Target, an HTH hxlR-type domain-containing protein: MATININGNIKEATCEQELSAIRDSLEILGGKWKLRIMRYLNNRKEGQNTFKKIQREIEGISAKMLSKELHDLEINLLVSRTVLDTRPITVKYAITEYGSSVLPVTESLVIWGLNHREKIKA

Starting binder, a 68-residue minibinder: MDSPAVRELKRLAEEFARNPSLAVAEAFAARLEELYKSGQITLDDASRLVYIMEDEYADGWDKVAAQQ

The predicted pose of the binder on its target:
Amino acid sequence: MATININGNIKEATCEQELSAIRDSLEILGGKWKLRIMRYLNNRKEGQNTFKKIQREIEGISAKMLSKELHDLEINLLVSRTVLDTRPITVKYAITEYGSSVLPVTESLVIWGLNHREKIKA
Amino acid sequence: MDSPAVRELKRLAEEFARNPSLAVAEAFAARLEELYKSGQITLDDASRLVYIMEDEYADGWDKVAAQQ
């Protein structure tokens, strides 16, 4: 049972609360690309991560898909979009402080995925 | 109400949507830079206009990639 903080009180989540939380988390973070984009941005906090740069460096993502994923991440306050007064003018994307709270989840997925790959290695 | 400069850049973005090419995208970027330098659009205008190219017309970028 996971624990949650309700009005300062730590309580065990019910089974229904846990299943609902998983559904909500997957609705926000699910799909092929969102967690990969967040991890990409976290690893490049010092860079100016423009749309074209992200698309080029995350292999296989279409511009249409990247646009949709970045929009969804921005609406959920996980990624920020900032215009820079550079020559030429550029727009960069960055993970937010709130967005970094997802990164432990991505680390768990990496560990599990690498272990799973070894288990089914043929 | 869009200013004449913003309307011009929106027309260029629409042209990119209709006929996606690097040349049209470069024309948009060059004109946007020129209008910003002359004070005819704000940085907020530029942000919104670039967003149109990235979001509303994202399909255009995929078509440009397929031409390469």

The site on the target includes helical residues (F51, K52, Q55, A63, K64, S67 and H71), strand residues (R81, V83, V91 and Y93), S62 in one loop, and D85 to I89 in another. The binder lays its third helix across the helices and strands, while its second helix meets the D85 loop.

All structures and outcomes here are computed, and they describe predicted interface quality without any experimental support. Each step mutates the template, meaning the best design so far, and is judged against it.

## Step 1: Position 61

Briefly, what does W61→D do to predicted binding?

Result: It impairs it. Binder W61 rests against target K52, and with aspartate there the binder cannot be placed reliably. An acid beside a lysine may look attractive, but the broad indole ring probably supplies packing that a short, charged side chain cannot replace.

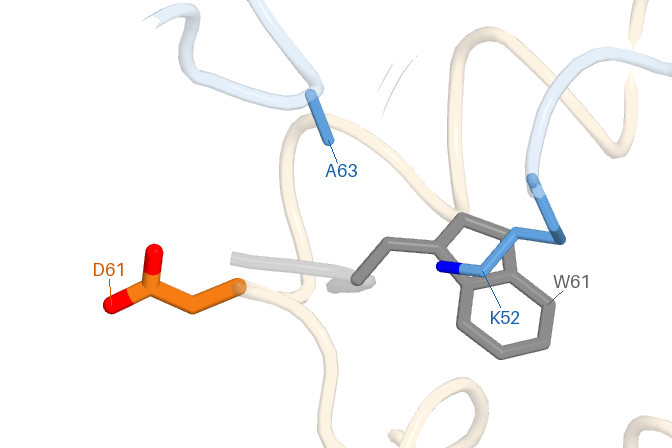
W61→D beside target K52 and A63, with the old side chain in gray, the new one in orange and target residues in blue. Throughout, dashed lines are the polar contacts of just the one model drawn; the discussion ignores those that don't recur across predictions.

## Step 2: Position 58

Is it true, as a colleague thinks, that the A58→E variant is predicted to bind more poorly than the template?

Result: Yes, it is. Binder A58 lies against target K64, and the variant has no dependable docked arrangement. Glutamate could in principle pair with that lysine, so the likelier problem is a lack of room where alanine's methyl group sits.

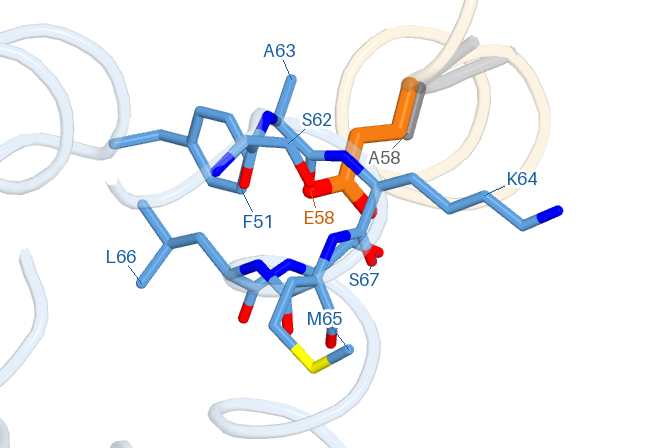
A58→E, laid onto the template's pose, with target F51 and S62 through S67.

## Step 3: Positions 51 and 62

How would you classify predicted binding after Y51→H + D62→E: increased, decreased or unchanged?

Result: Decreased. In the template, binder Y51 hydrogen-bonds to target H71 and leans on R81, while binder D62 hydrogen-bonds to the target backbone at A63 and K64. Both mutations change the reach of a polar group, which could disturb these bonds. The variant's placement is too uncertain to check this, and neither mutation can be blamed alone.

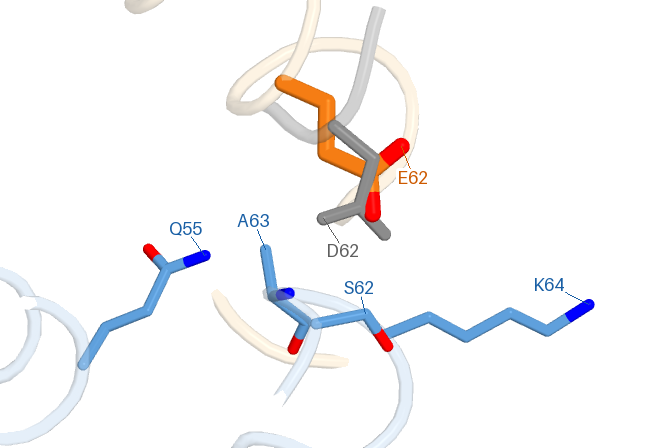
D62→E with target Q55, S62, A63 and K64.

## Step 4: Position 33

Does E33→Y strengthen predicted binding to the target?

Result: Yes, it strengthens modelled binding. Binder E33, in the second helix, touches target P88 and hydrogen-bonds to the backbone of I89. Tyrosine instead lies against T86 and R87 of the same loop, and farther away binder D62 gains a hydrogen bond to target Q55. The ring may cover this loop better than a carboxylate does. Y33 enters the template.

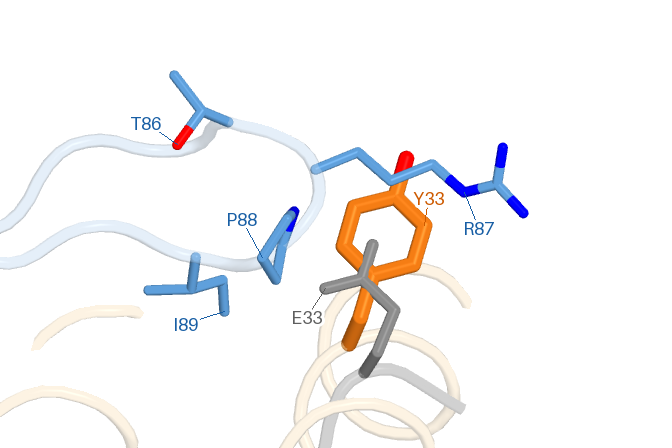
E33→Y with target T86, R87, P88 and I89.

## Step 5: Position 55

How does D55→H affect predicted binding?

Result: It improves it greatly. Binder D55, in the third helix, hydrogen-bonds to target S67. Histidine keeps that bond, packs against the serine, and adds hydrogen bonds to its backbone and to target Y93. Meanwhile binder Y33 reaches target I89, and binder A58 leaves target K64. An imidazole can both donate and accept hydrogen bonds, and shedding aspartate's charge may also help. H55 is carried forward.

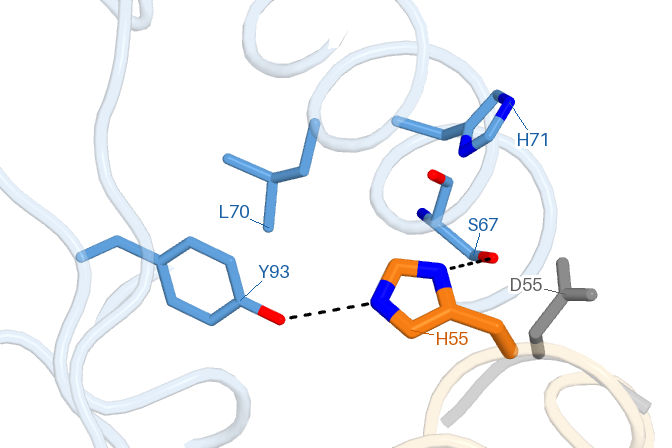
D55→H with target S67, L70, H71 and Y93.

## Step 6: Position 54

A colleague expects the E54→R variant to bind more poorly than the template. Does the prediction agree?

Result: Yes, and by a wide margin. Binder E54, in the third helix, forms a salt bridge with target R81, hydrogen-bonds to Y93 and touches F51. With arginine, no trustworthy complex emerges. It plausibly sets a longer, positive side chain against the target's own arginine.

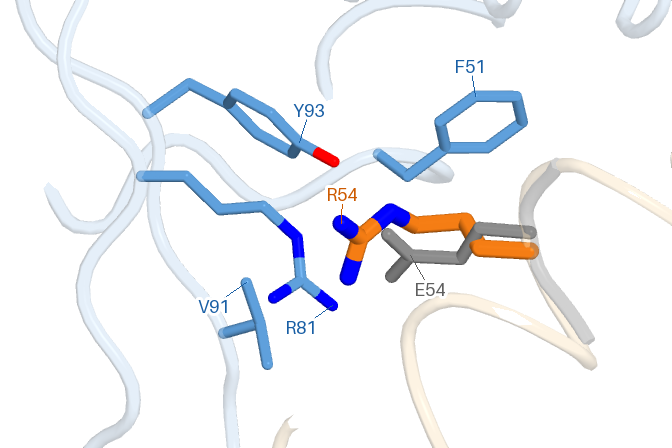
E54→R, laid onto the template's pose, with target F51, R81, V91 and Y93.

## Step 7: Position 47

Is predicted binding increased, decreased or unchanged by S47→L?

Result: Greatly decreased. Binder S47, in the third helix, makes side-chain and backbone hydrogen bonds with target R81 and sits against V83. The leucine variant finds no reliable position on the target. Leucine has no hydroxyl, and its bulk probably prevents such a close approach to the strand.

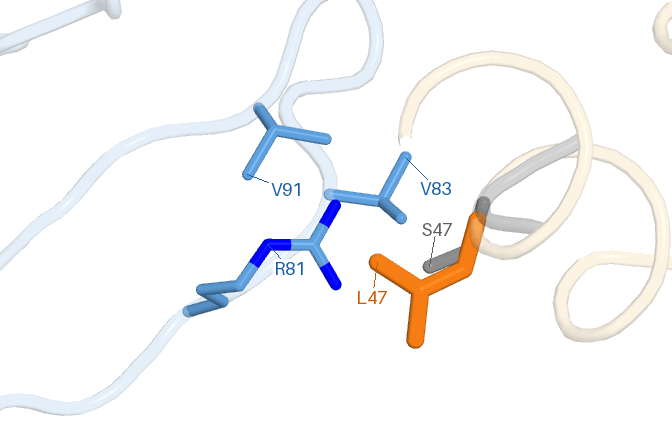
S47→L with target R81, V83 and V91.

## Step 8: Position 54

Does E54→V strengthen modelled binding?

Result: No, predicted binding gets much weaker. Valine cannot reproduce the glutamate's polar bonds to target R81 and Y93, and the binder's placement again becomes uncertain. Since valine is neutral, charge repulsion cannot be the whole story at this position. Losing the glutamate appears costly in itself.

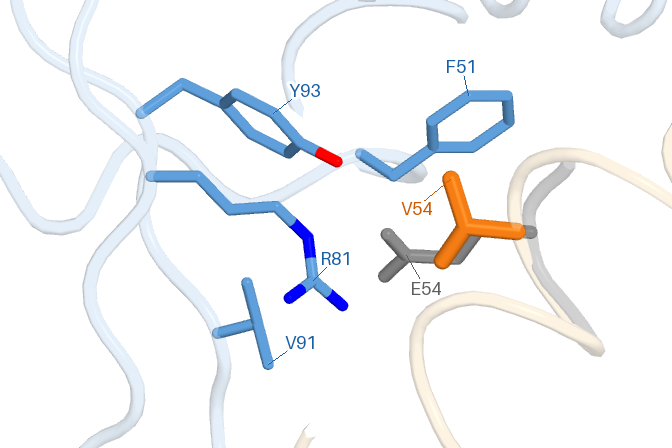
E54→V, laid onto the template's pose, with target F51, R81, V91 and Y93.

## Step 9: Position 43

Briefly, what does L43→M mean for predicted binding?

Result: It impairs it. Binder L43, early in the third helix, rests on target V83 and D85, and methionine touches the same residues. The contacts therefore do not explain the loss, though leucine's compact, branched shape may fit better.

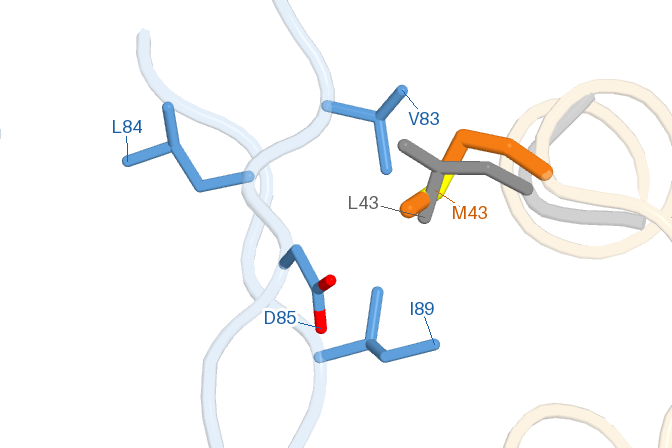
L43→M with target V83, L84, D85 and I89.

## Step 10: Positions 29 and 50

Would you agree with a colleague that A29→E + V50→I lowers predicted binding?

Result: No, the variant is predicted to bind more strongly. Binder V50 touches target V91, and the larger isoleucine reaches I89 as well. Binder position 29 only grazes target P88 before and after. Elsewhere, binder L43 gains contact with target I89 and binder E54 gains a backbone hydrogen bond with target S67, while binder H55 loses its bond to target Y93.

Fuller hydrophobic packing is a reasonable explanation, but neither mutation is tested alone. Both join the template.

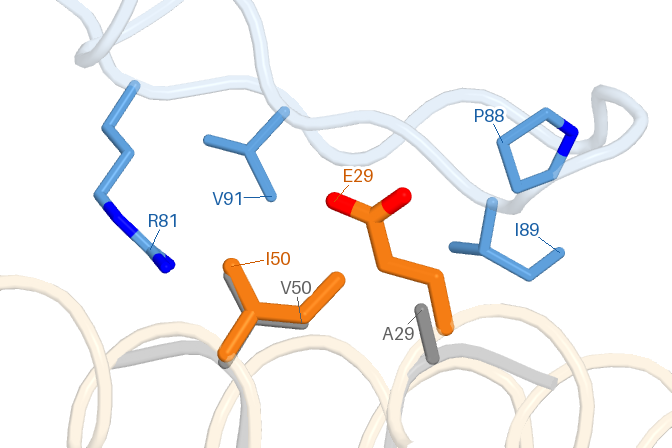
A29→E + V50→I with target R81, P88, I89 and V91.

## Step 11: Positions 33 and 55

Where does Y33→D + H55→F leave predicted binding: increased, decreased or unchanged?

Result: Sharply decreased. Binder Y33 covers target T86, R87 and I89, whereas aspartate meets only P88. Phenylalanine at binder position 55 touches target S67 and H71 but cannot make histidine's hydrogen bonds to S67. Binder I50 also loses target I89, and binder E54 loses its backbone bond with target S67. Both regions change, so the cost cannot be divided between the mutations.

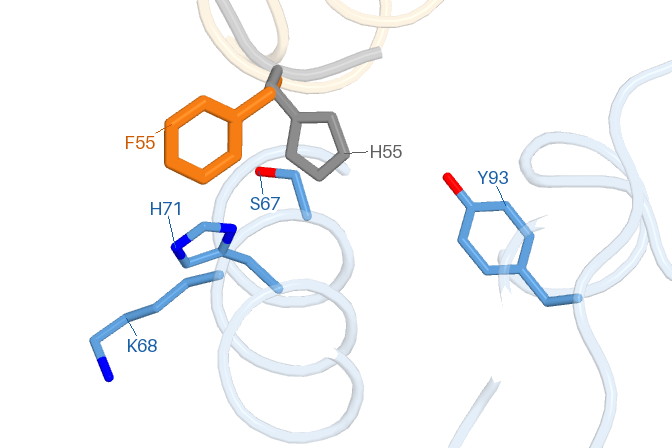
H55→F with target S67, K68, H71 and Y93.

## Step 12: Position 61

Does W61→D strengthen predicted binding on the present template?

Result: No, modelled binding gets far weaker. Binder W61 now lies against both target F51 and K52, while aspartate merely brushes Q55. The neighbouring binder D62 loses its hold on target Q55 and S62, and binder Y33 slips off target I89. Together with step 1, this suggests that the large ring helps seat this end of the helix.

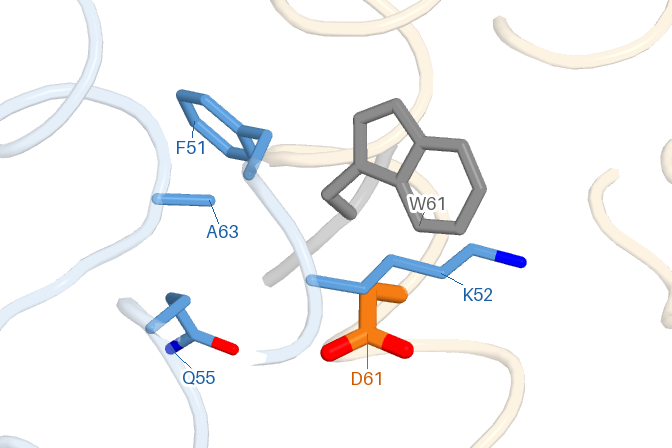
W61→D with target F51, K52, Q55 and A63.

## Step 13: Positions 29 and 43

In short, what does E29→D + L43→F do to predicted binding?

Result: It impairs it. Binder D29 makes fuller contact with target P88 than glutamate does. Binder F43 keeps target V83 but trades I89 for D85. Nearby, binder Y36 loses its hydrogen bond to target D85, and binder S47 loses contact with target V83. The phenyl ring may crowd its neighbours, although an effect from position 29 cannot be excluded.

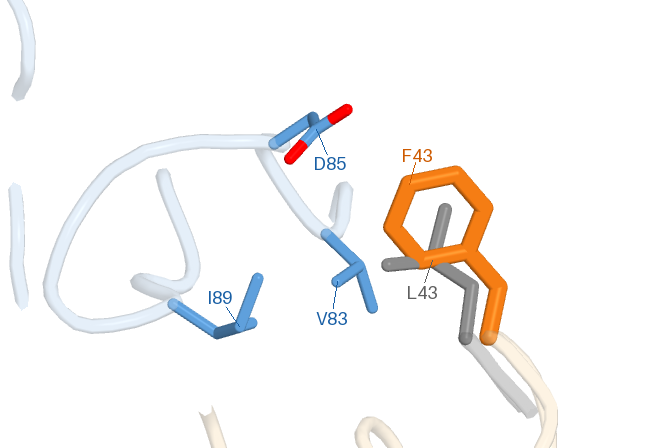
L43→F with target V83, D85 and I89.

## Step 14: Position 54

Is the E54→S variant predicted to bind more poorly than the template, as a colleague suspects?

Result: Yes, far more poorly. Serine still touches target F51 but gives up the salt bridge to R81, the contacts with Y93 and the backbone bond with S67. Binder H55 gains contact with target F51 and loses its own hydrogen bonds to S67. Polarity alone seems insufficient: glutamate's reach may support a network that includes its neighbour.

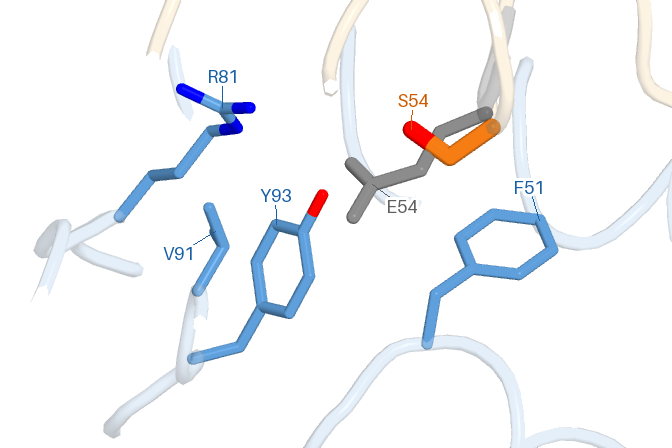
E54→S with target F51, R81, V91 and Y93.

## Step 15: Positions 51 and 55

Would you class predicted binding after Y51→D + H55→S as increased, decreased or unchanged?

Result: Roughly unchanged. Binder D51 lacks tyrosine's hydrogen bond to target H71 and hardly reaches R81, while binder S55 only skims target S67. The salt bridge from binder E54 to target R81 also goes, as does the bond from binder D62 to the target's K64 backbone. The contacts do not explain why these losses are tolerated, which cautions against treating any one bond as essential. The template keeps Y51 and H55.

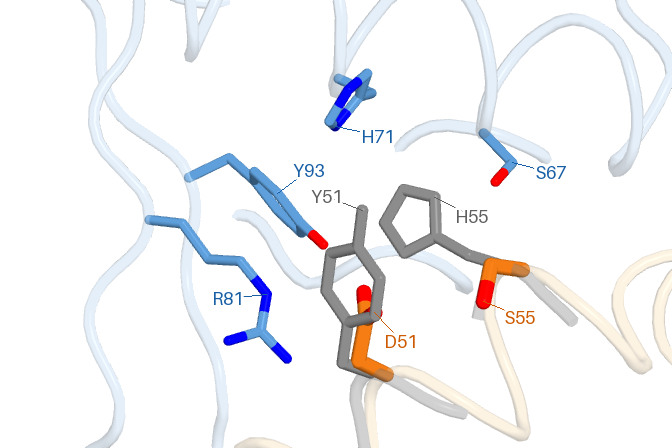
Y51→D + H55→S with target S67, H71, R81 and Y93.

## Step 16: Positions 54 and 59

Does E54→T + D59→W strengthen computed binding?

Result: No, predicted binding gets weaker. Threonine retains only the glutamate's contact with target F51. Binder D59 just grazes target K64, and tryptophan there finds no lasting partner. Binder H55 gains hydrogen bonds with target S67 and Y93, while binder Y33 loses target T86. The other variants at position 54 make it the likelier source of the loss, perhaps softened by the histidine's new bonds.

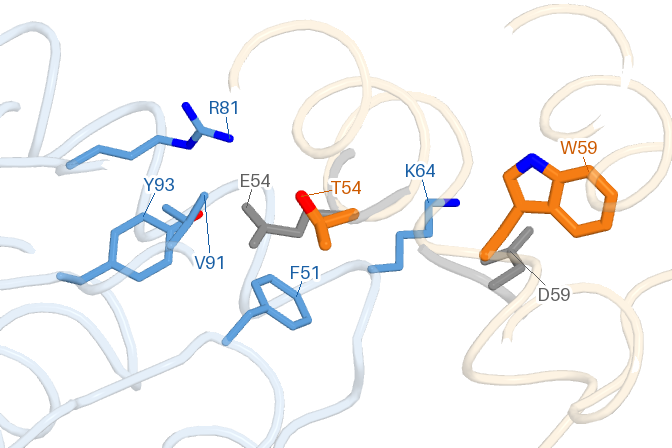
E54→T + D59→W with target F51, K64, R81, V91 and Y93.

## Step 17: Position 62

Briefly, how does D62→E alone affect predicted binding?

Result: It impairs it. Glutamate keeps the hydrogen bonds to target Q55 and the A63 backbone, and still touches S62. It loses the packing against A63 and the bond to the K64 backbone. Since the charge is the same, the shorter aspartate probably fits this stretch of backbone more closely.

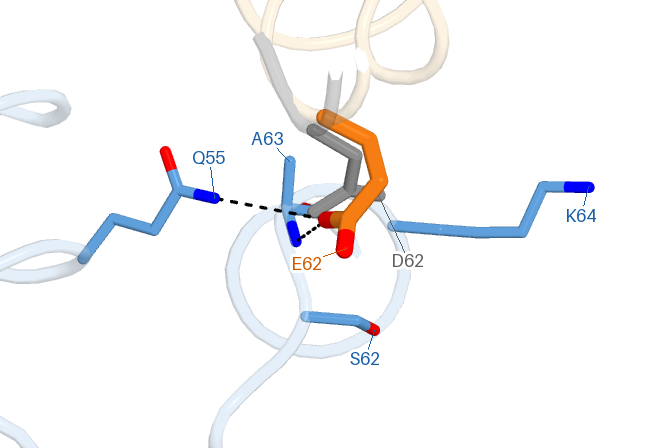
D62→E with target Q55, S62, A63 and K64.

## Step 18: Positions 51 and 62

A colleague thinks the Y51→A + D62→G variant binds more poorly than the template. Is that the prediction?

Result: Yes, predicted binding is much poorer. Binder A51 loses the bond to target H71 and scarcely meets R81. Binder G62 keeps only a faint contact with target A63, giving up Q55, S62 and K64, and glycine also tends to loosen a helix. Steps 15 and 17 point toward position 62 as the larger cost, but this pair does not isolate it.

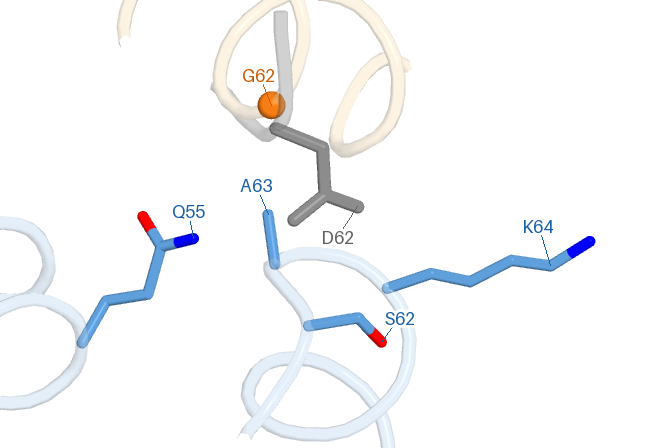
D62→G with target Q55, S62, A63 and K64.

## The resulting design

The best design overall is the template from step 10: MDSPAVRELKRLAEEFARNPSLAVAEAFEARLYELYKSGQITLDDASRLIYIMEHEYADGWDKVAAQQ

It carries A29→E + E33→Y + V50→I + D55→H. Its interface is modelled with confidence, and it is predicted to bind far better than the starting design.

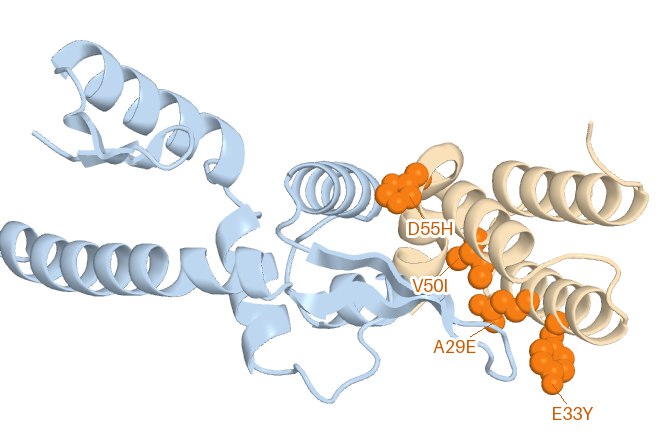
The whole final complex, with the target in pale blue, the binder in pale orange and the side chains that differ from the start as orange spheres.

## What this target wants

At the centre of the interface, the predictions favor glutamate at binder position 54, reaching target R81 and Y93, and a small hydrogen-bonding serine at 47. Histidine at binder position 55, facing target S67, is strongly preferred to aspartate. There is some latitude here, since binder S55 paired with D51 does about as well as H55 with Y51.

Along the target's strands and D85 loop, they favor well-fitted packing: tyrosine at binder position 33, leucine at 43 and isoleucine at 50, the last introduced only together with E29. Binder L32 and Y36 also meet this loop, but are not varied. Toward the end of the third helix, they favor a small alanine at 58, a broad tryptophan at 61 against target F51 and K52, and a short aspartate at 62 against the target backbone.

The predictions argue against replacing binder E54, adding bulk at 47 or a long acid at 58, putting methionine at 43, exchanging the ring at 61 for aspartate, or lengthening the acid at 62.